# Designing a nanobody against CutA

The target is the divalent-cation tolerance protein CutA from Chlamydiia, or possibly one domain of it.

Target sequence: MTTFIEVYWTSGSLEEARKISRYLVQERLVACAQIIPWIESVYMWNNQLETAQESKITLKTQLANFEKIKEIILQNCSYQVPEITYVTLDGGNKEYLEWLETSTPNFSSTYIKESI

Starting nanobody: QVQLVESVGGLVQPGDSLRLSCAASGPGSGNIIVAWFRQVPGKEREFVSHISRGGLAFYADSVEGRFTISRDSAKRTVYLQMNTLAPEDTAAYYCAAGGIFGGSPRDARRWDSWGQGTLVTVSS

The two are predicted to dock like this:
Amino acid sequence: MTTFIEVYWTSGSLEEARKISRYLVQERLVACAQIIPWIESVYMWNNQLETAQESKITLKTQLANFEKIKEIILQNCSYQVPEITYVTLDGGNKEYLEWLETSTPNFSSTYIKESI
Amino acid sequence: QVQLVESVGGLVQPGDSLRLSCAASGPGSGNIIVAWFRQVPGKEREFVSHISRGGLAFYADSVEGRFTISRDSAKRTVYLQMNTLAPEDTAAYYCAAGGIFGGSPRDARRWDSWGQGTLVTVSS
Repeated sequence: MTTFIEVYWTSGSLEEARKISRYLVQERLVACAQIIPWIESVYMWNNQLETAQESKITLKTQLANFEKIKEIILQNCSYQVPEITYVTLDGGNKEYLEWLETSTPNFSSTYIKESI
Repeated sequence: QVQLVESVGGLVQPGDSLRLSCAASGPGSGNIIVAWFRQVPGKEREFVSHISRGGLAFYADSVEGRFTISRDSAKRTVYLQMNTLAPEDTAAYYCAAGGIFGGSPRDARRWDSWGQGTLVTVSS
């Protein structure tokens, strides 16, 4: 049974967002990467209100690919603790979900990126 | 805290090449993001290049195509190969390490470990 997910990832760099997203699509780990090139994030850090200019990425994929996607993002993003979360897609139009599945083949051998 | 040591820079002529290295040691030095910045006196540190833990390279527009960043994980060393050097490349070059929390990797204020700096002079 195929479980479809939407992965959320926040990057401090549009350049980083573009390079990593292109790689993920080329490797067929995600069917689609949607990049919102500019967001403003507001949060508390060290008891101070912070504002940051970031990029937000949404990845459409299968749950089976999540751990490999997470590993690739963690190895290549500049943040120590980037947002990498997902939600399950409980439904969608049939033809879109079929495309999502065929665009992200379920490989039993996981691509392993050599570490530096 | 990661400790960083840059190689000795140098005095070169326009068009020459020079390779800088940044050797990392200490706790956590085995899997780090490394950046190069440079500084001309009286100005803020300028981003030059950085390389991800996974080996993905990023460059400032002013150096792209001329500079190449690379790493040797076994030696815990990052290199900056600087080709086709010009007088405007004259600066103190600093390596920086660590992942950042929030903000751009191009912003020097977001890096927490720095080398001592090394001077590169390109004659005019």

The site spans target helices (Glu15, Glu16, Lys19, Gln75, Asn76), strands (Ser41, Tyr43, Trp45, Glu50, Glu54) and loops (Gly12, Ser13, Cys77 to Gln80).

All structures and outcomes here are computed, not measured in a laboratory. Numbering runs sequentially along each chain rather than following an antibody scheme. Every substitution is in the nanobody, whose binding loops are called CDRs, and is compared with the current lead, initially the starting design.

## Step 1: p.Gly54Ala

Problem: What does p.Gly54Ala do in CDR2?

Solution: It ranks higher and becomes the current lead. Alanine keeps glycine's backbone hydrogen bond with target Gln75 and adds packing against Gln75 and Ser115. Its methyl group may fill a small space, though contacts also shift elsewhere.

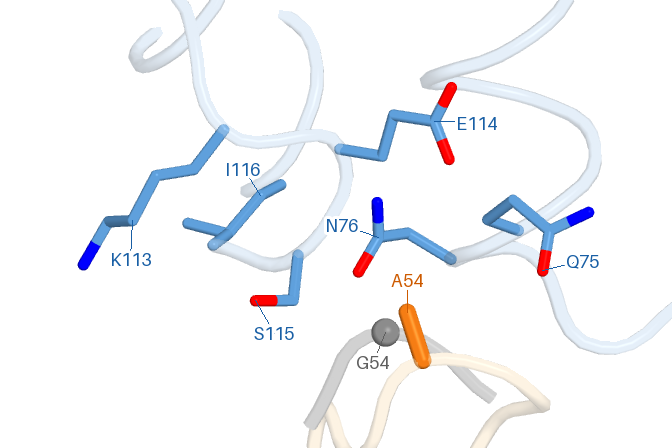
Close-up of p.Gly54Ala near target Gln75 and Ser115, with the old side chain gray, the new one orange and target residues blue. The close-ups each come from a single predicted structure, whose polar contacts are dashed; the text follows the consensus of the predictions, so the two can differ.

## Step 2: p.Ile33Pro

Problem: How does p.Ile33Pro fare in CDR1?

Solution: It is predicted to bind worse and is dropped. Isoleucine rests against target Ser78, Tyr79 and Gln80, whereas proline reaches only Ser78. The compact ring probably covers this loop less well.

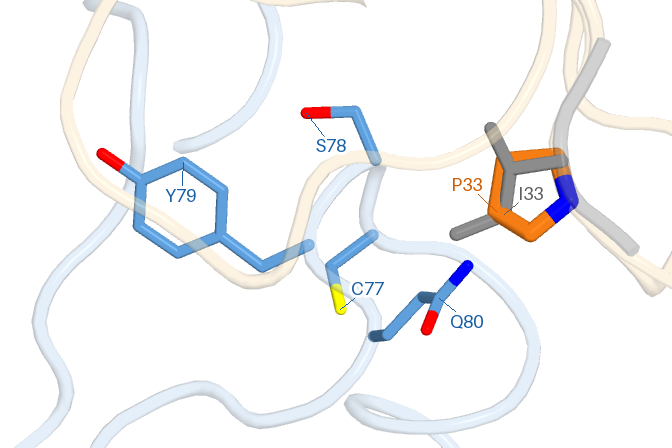
The p.Ile33Pro substitution beside target Ser78, Tyr79 and Gln80.

## Step 3: p.Gly103Tyr

Problem: What follows from p.Gly103Tyr in CDR3?

Solution: It ranks far lower and is discarded. Glycine's backbone hydrogen-bonds to target Tyr79, but the variant cannot be placed reliably. The position may need glycine's small size or unusual backbone freedom.

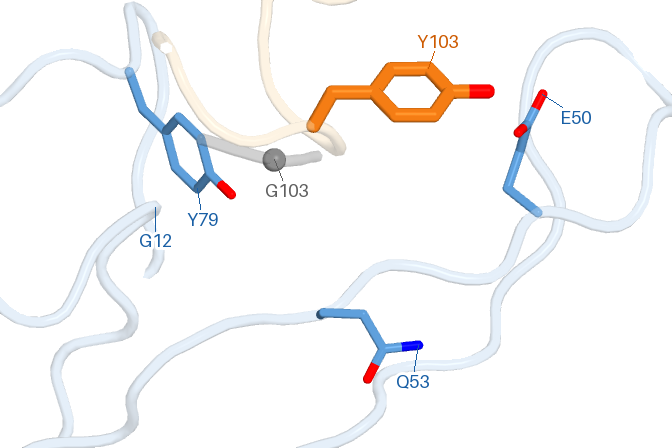
The p.Gly103Tyr substitution near target Gly12 and Tyr79.

## Step 4: p.Arg53Ile and p.Ala54Asn

Problem: How do p.Arg53Ile and p.Ala54Asn perform together in CDR2?

Solution: The calculation strongly disfavors the pair, so the current lead stands. Both original residues grip target Gln75, and Arg53 also hydrogen-bonds to the backbone of target Leu74 and Gln80. Isoleucine's side chain cannot form such bonds, and asparagine may crowd its neighbors. Without a dependable pose, neither can be singled out.

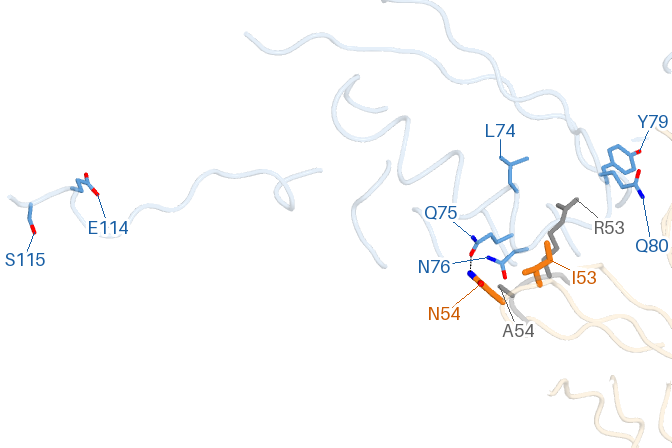
The p.Arg53Ile and p.Ala54Asn substitutions near target Leu74, Gln75 and Gln80.

## Step 5: p.Ile100Glu

Problem: What is the effect of p.Ile100Glu in CDR3?

Solution: It is predicted to bind more weakly and is not kept. Isoleucine packs against target Trp45 and Val81, with backbone hydrogen bonds to Gln80 and Val81. Glutamate merely grazes Trp45, suggesting that charge suits this nonpolar patch poorly.

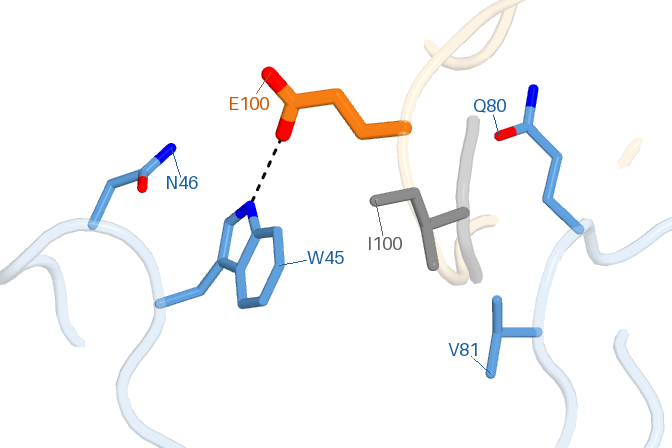
The p.Ile100Glu substitution beside target Trp45, Gln80 and Val81.

## Step 6: p.Arg110Lys

Problem: Where does p.Arg110Lys, in CDR3, rank?

Solution: It ranks about level, and the current lead stays. Arginine hydrogen-bonds to the backbone of target Ser78, while lysine makes no lasting contact. That bond seems dispensable, or is offset as nanobody Ile100 gains contacts with Ser78.

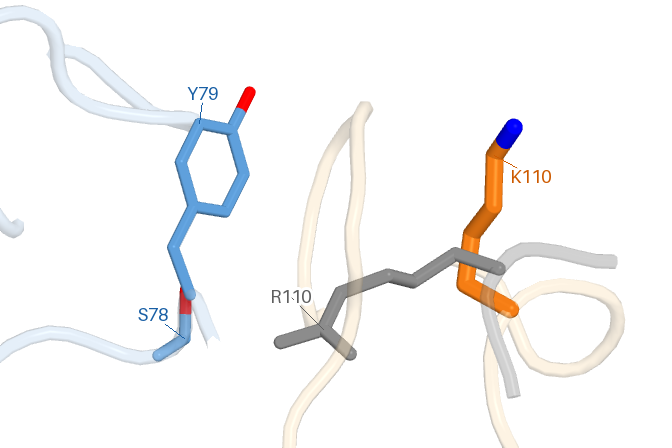
The p.Arg110Lys substitution near target Ser78 and Tyr79.

## Step 7: p.Gly102Arg

Problem: What does p.Gly102Arg do in CDR3?

Solution: It is predicted to bind more tightly and is carried forward. Glycine offers a backbone hydrogen bond to target Tyr79. Arginine instead lies against target Tyr43 and Tyr79, hydrogen-bonds to Ser41 and forms a salt bridge with Glu54. Its long, positively tipped chain appears well matched to aromatic rings beside an acid.

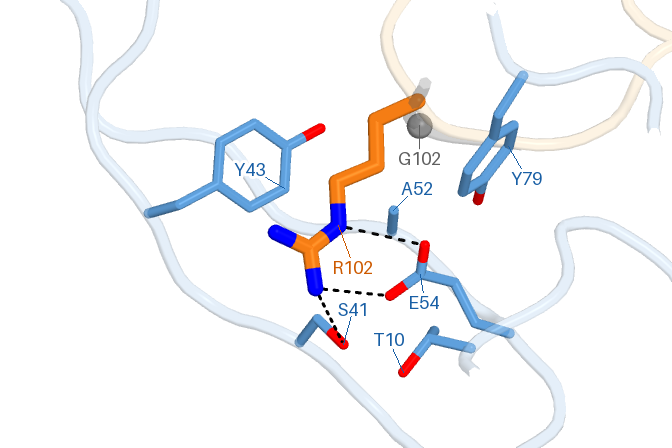
The p.Gly102Arg substitution among target Ser41, Tyr43, Glu54 and Tyr79.

## Step 8: p.Ala54Pro and p.Arg102His

Problem: What happens with p.Ala54Pro in CDR2 plus p.Arg102His in CDR3?

Solution: The pair is predicted to bind much worse and is dropped. No trustworthy pose emerges. Proline could distort the backbone that bonds with target Gln75, while histidine, shorter and mostly neutral, is unlikely to preserve the bridge to target Glu54. Either could be responsible.

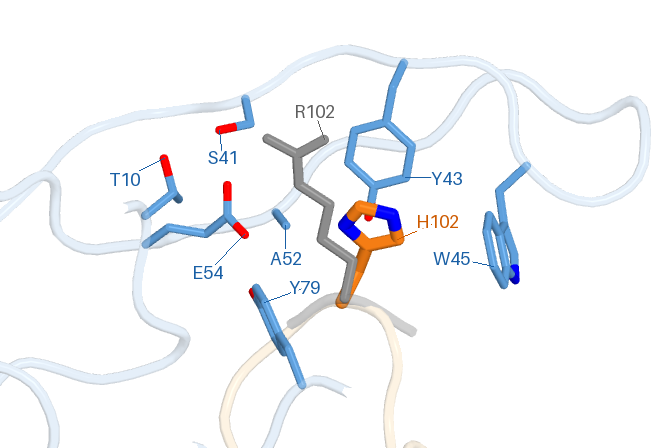
The p.Arg102His substitution near target Tyr43, Glu54 and Tyr79.

## Step 9: p.Ser104Glu

Problem: How does the calculation treat p.Ser104Glu in CDR3?

Solution: It is predicted to be harmless but no better, so serine stays. Serine only brushes target Gly12, and glutamate only brushes Gly12 and Ser13. Such a peripheral position can apparently accommodate a charge.

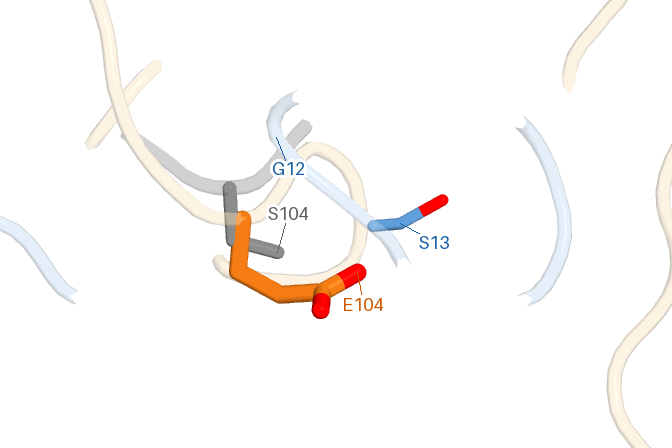
The p.Ser104Glu substitution beside target Gly12 and Ser13.

## Step 10: p.Gly103Phe

Problem: How does p.Gly103Phe fare in CDR3?

Solution: It ranks far lower and is set aside. Glycine's backbone bond to target Tyr79 gives way to an uncertain pose. Phenylalanine lacks tyrosine's hydroxyl, so the shared difficulty is probably bulk or lost flexibility.

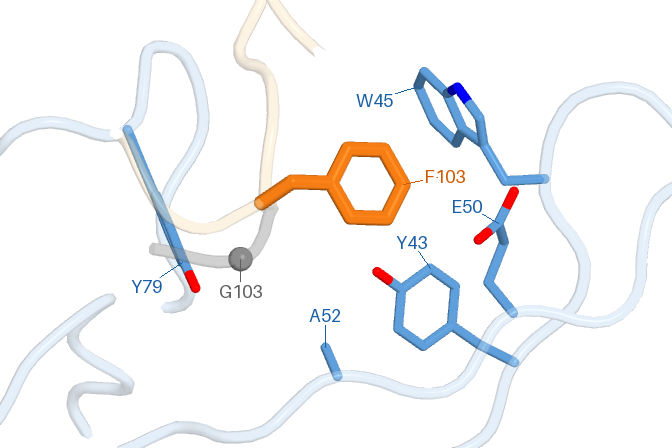
The p.Gly103Phe substitution near target Tyr43, Trp45 and Tyr79.

## Step 11: p.Leu56Val and p.Pro105Val

Problem: What comes of combining p.Leu56Val in CDR2 with p.Pro105Val in CDR3?

Solution: The combination is predicted to be very harmful and is discarded. Leu56 packs against target Lys19 and Asn76, and Pro105 against target Ser13 and Ser78. Valine has less reach than leucine and lacks proline's backbone constraint, but the unreliable pose leaves their separate effects unknown.

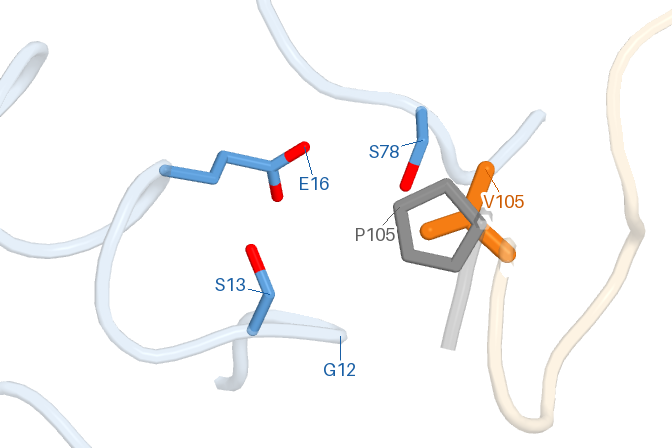
The p.Pro105Val substitution near target Ser13 and Ser78.

## Step 12: p.Arg102Asn

Problem: What does p.Arg102Asn do in CDR3?

Solution: It is predicted to bind far more weakly, and arginine stays. The variant has no convincing placement. Short, neutral asparagine presumably cannot span target Tyr43 and Tyr79 or replace the salt bridge with Glu54.

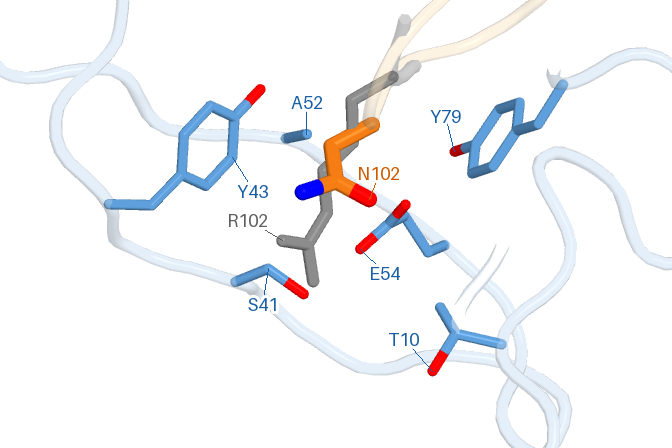
The p.Arg102Asn substitution among target Ser41, Tyr43, Glu54 and Tyr79.

## Step 13: p.Arg53Phe

Problem: How does p.Arg53Phe perform in CDR2?

Solution: The calculation strongly disfavors it, leaving the current lead unchanged. Phenylalanine still packs against target Gln75 but loses arginine's hydrogen bonds to the backbone of Leu74 and Gln75. Packing alone seems insufficient here, consistent with the isoleucine variant in step 4.

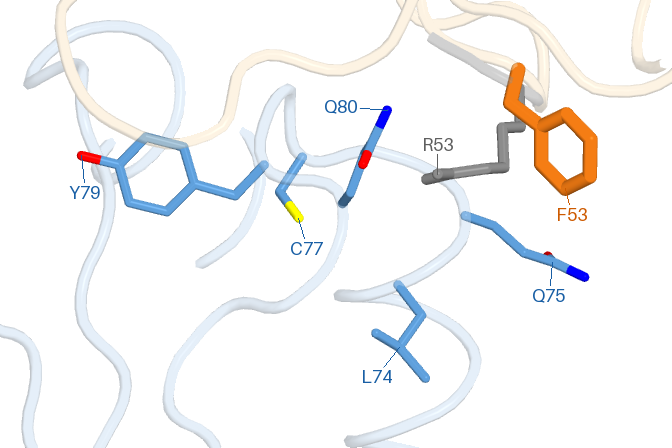
The p.Arg53Phe substitution beside target Leu74 and Gln75.

## Step 14: p.Ile33Arg

Problem: What is the effect of p.Ile33Arg in CDR1?

Solution: It ranks lower and is dropped. Arginine keeps isoleucine's packing against target Ser78 and adds hydrogen bonds to the backbone of Leu74, Cys77 and Tyr79. Nanobody Arg53 meanwhile loses its bond to Leu74. The arginines may compete, though the contacts do not fully explain the result.

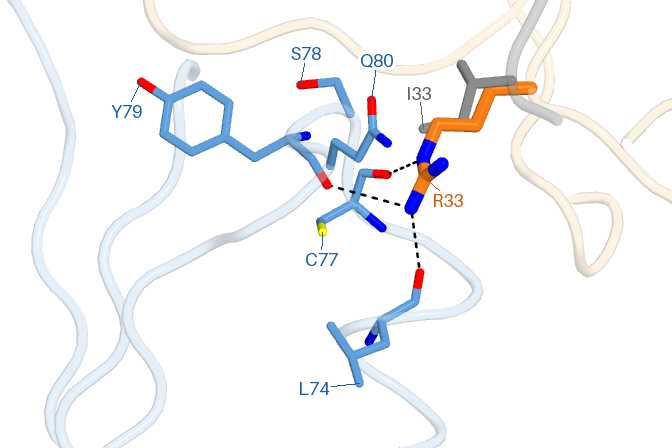
The p.Ile33Arg substitution near target Leu74, Cys77, Ser78 and Tyr79.

## Step 15: p.His50Arg and p.Phe101Arg

Problem: How do p.His50Arg in CDR2 and p.Phe101Arg in CDR3 fare together?

Solution: The pair is predicted to be helpful and becomes the current lead. His50 hardly reaches target Glu16, whereas Arg50 forms a salt bridge with it. Arg101 gives up phenylalanine's packing against target Tyr43, keeps Trp45 and bridges to target Glu50. Charge pairing plausibly explains the gain, but neither substitution can be credited alone.

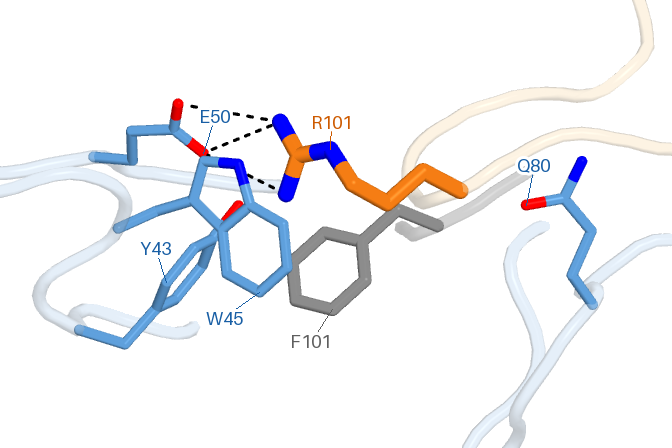
The p.Phe101Arg substitution near target Tyr43, Trp45 and Glu50.

## Step 16: p.Arg50Lys and p.Gly103Arg

Problem: What follows from p.Arg50Lys in CDR2 with p.Gly103Arg in CDR3?

Solution: The pair ranks far lower and is not kept. Lys50 preserves the bridge to target Glu16. Arg103 loses glycine's backbone bond to target Tyr79 and only skims Gly12 and Tyr79, while nanobody Ile100 loses contact with target Ser78. Steps 3 and 10 make position 103 the likelier cause, without clearing lysine.

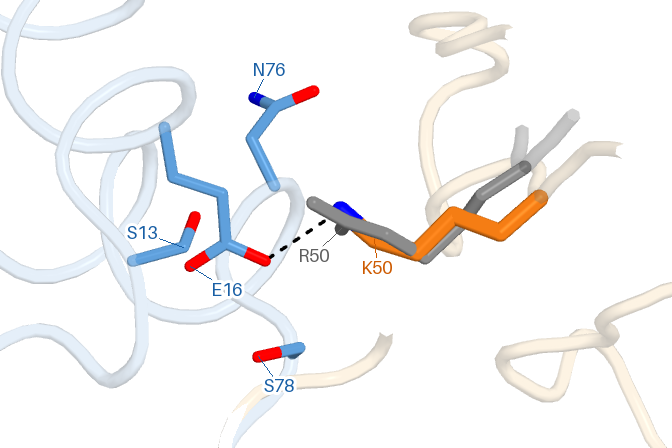
The p.Arg50Lys substitution near target Glu16.

## Step 17: p.Pro105Ile

Problem: Where does p.Pro105Ile, in CDR3, rank?

Solution: It is predicted to bind much worse, so proline stays. Proline nestles against target Gly12, Ser13 and Ser78, while isoleucine retains only Ser78. A new salt bridge from nanobody Arg110 to target Glu50 does not compensate. Proline's ring probably shapes the loop, which also fits step 11.

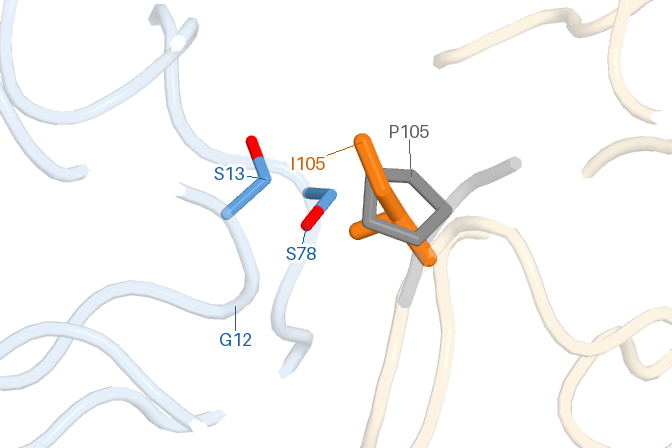
The p.Pro105Ile substitution beside target Gly12, Ser13 and Ser78.

## The final design

The best design comes from step 15 and carries p.His50Arg, p.Gly54Ala, p.Phe101Arg and p.Gly102Arg. It ranks far higher than the start, and its interface is predicted with confidence.

Final nanobody: QVQLVESVGGLVQPGDSLRLSCAASGPGSGNIIVAWFRQVPGKEREFVSRISRAGLAFYADSVEGRFTISRDSAKRTVYLQMNTLAPEDTAAYYCAAGGIRRGSPRDARRWDSWGQGTLVTVSS

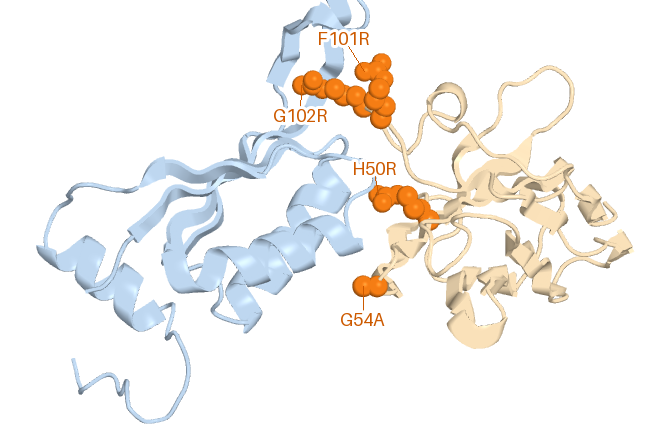
The final complex, with the target pale blue, the nanobody pale orange and side chains differing from the start as orange spheres.

## What this target wants

The predictions favor long, positive side chains facing the target's glutamates. Nanobody Arg102 pairs with target Glu54 while lying against Tyr43 and Tyr79. Arg50 and Arg101, introduced together, pair with target Glu16 and Glu50, and the untested Arg106 pairs with target Glu15.

Around target Gln75 to Gln80, the predictions favor backbone hydrogen bonds and close packing, supplied by nanobody Arg53, small Ala54, nonpolar Ile33 and Ile100, flexible Gly103 and rigid Pro105. Nanobody Leu56 and Phe58 cover the helix around target Lys19, though neither is tested alone. Positions 104 and 110 tolerate the substitutions tried.

The calculations disfavor bulk at nanobody position 103, asparagine at 102, an acid at 100, and the replacements tried for Ile33, Arg53 and Pro105. Arginine is not favored everywhere: its gains come where it meets a target acid.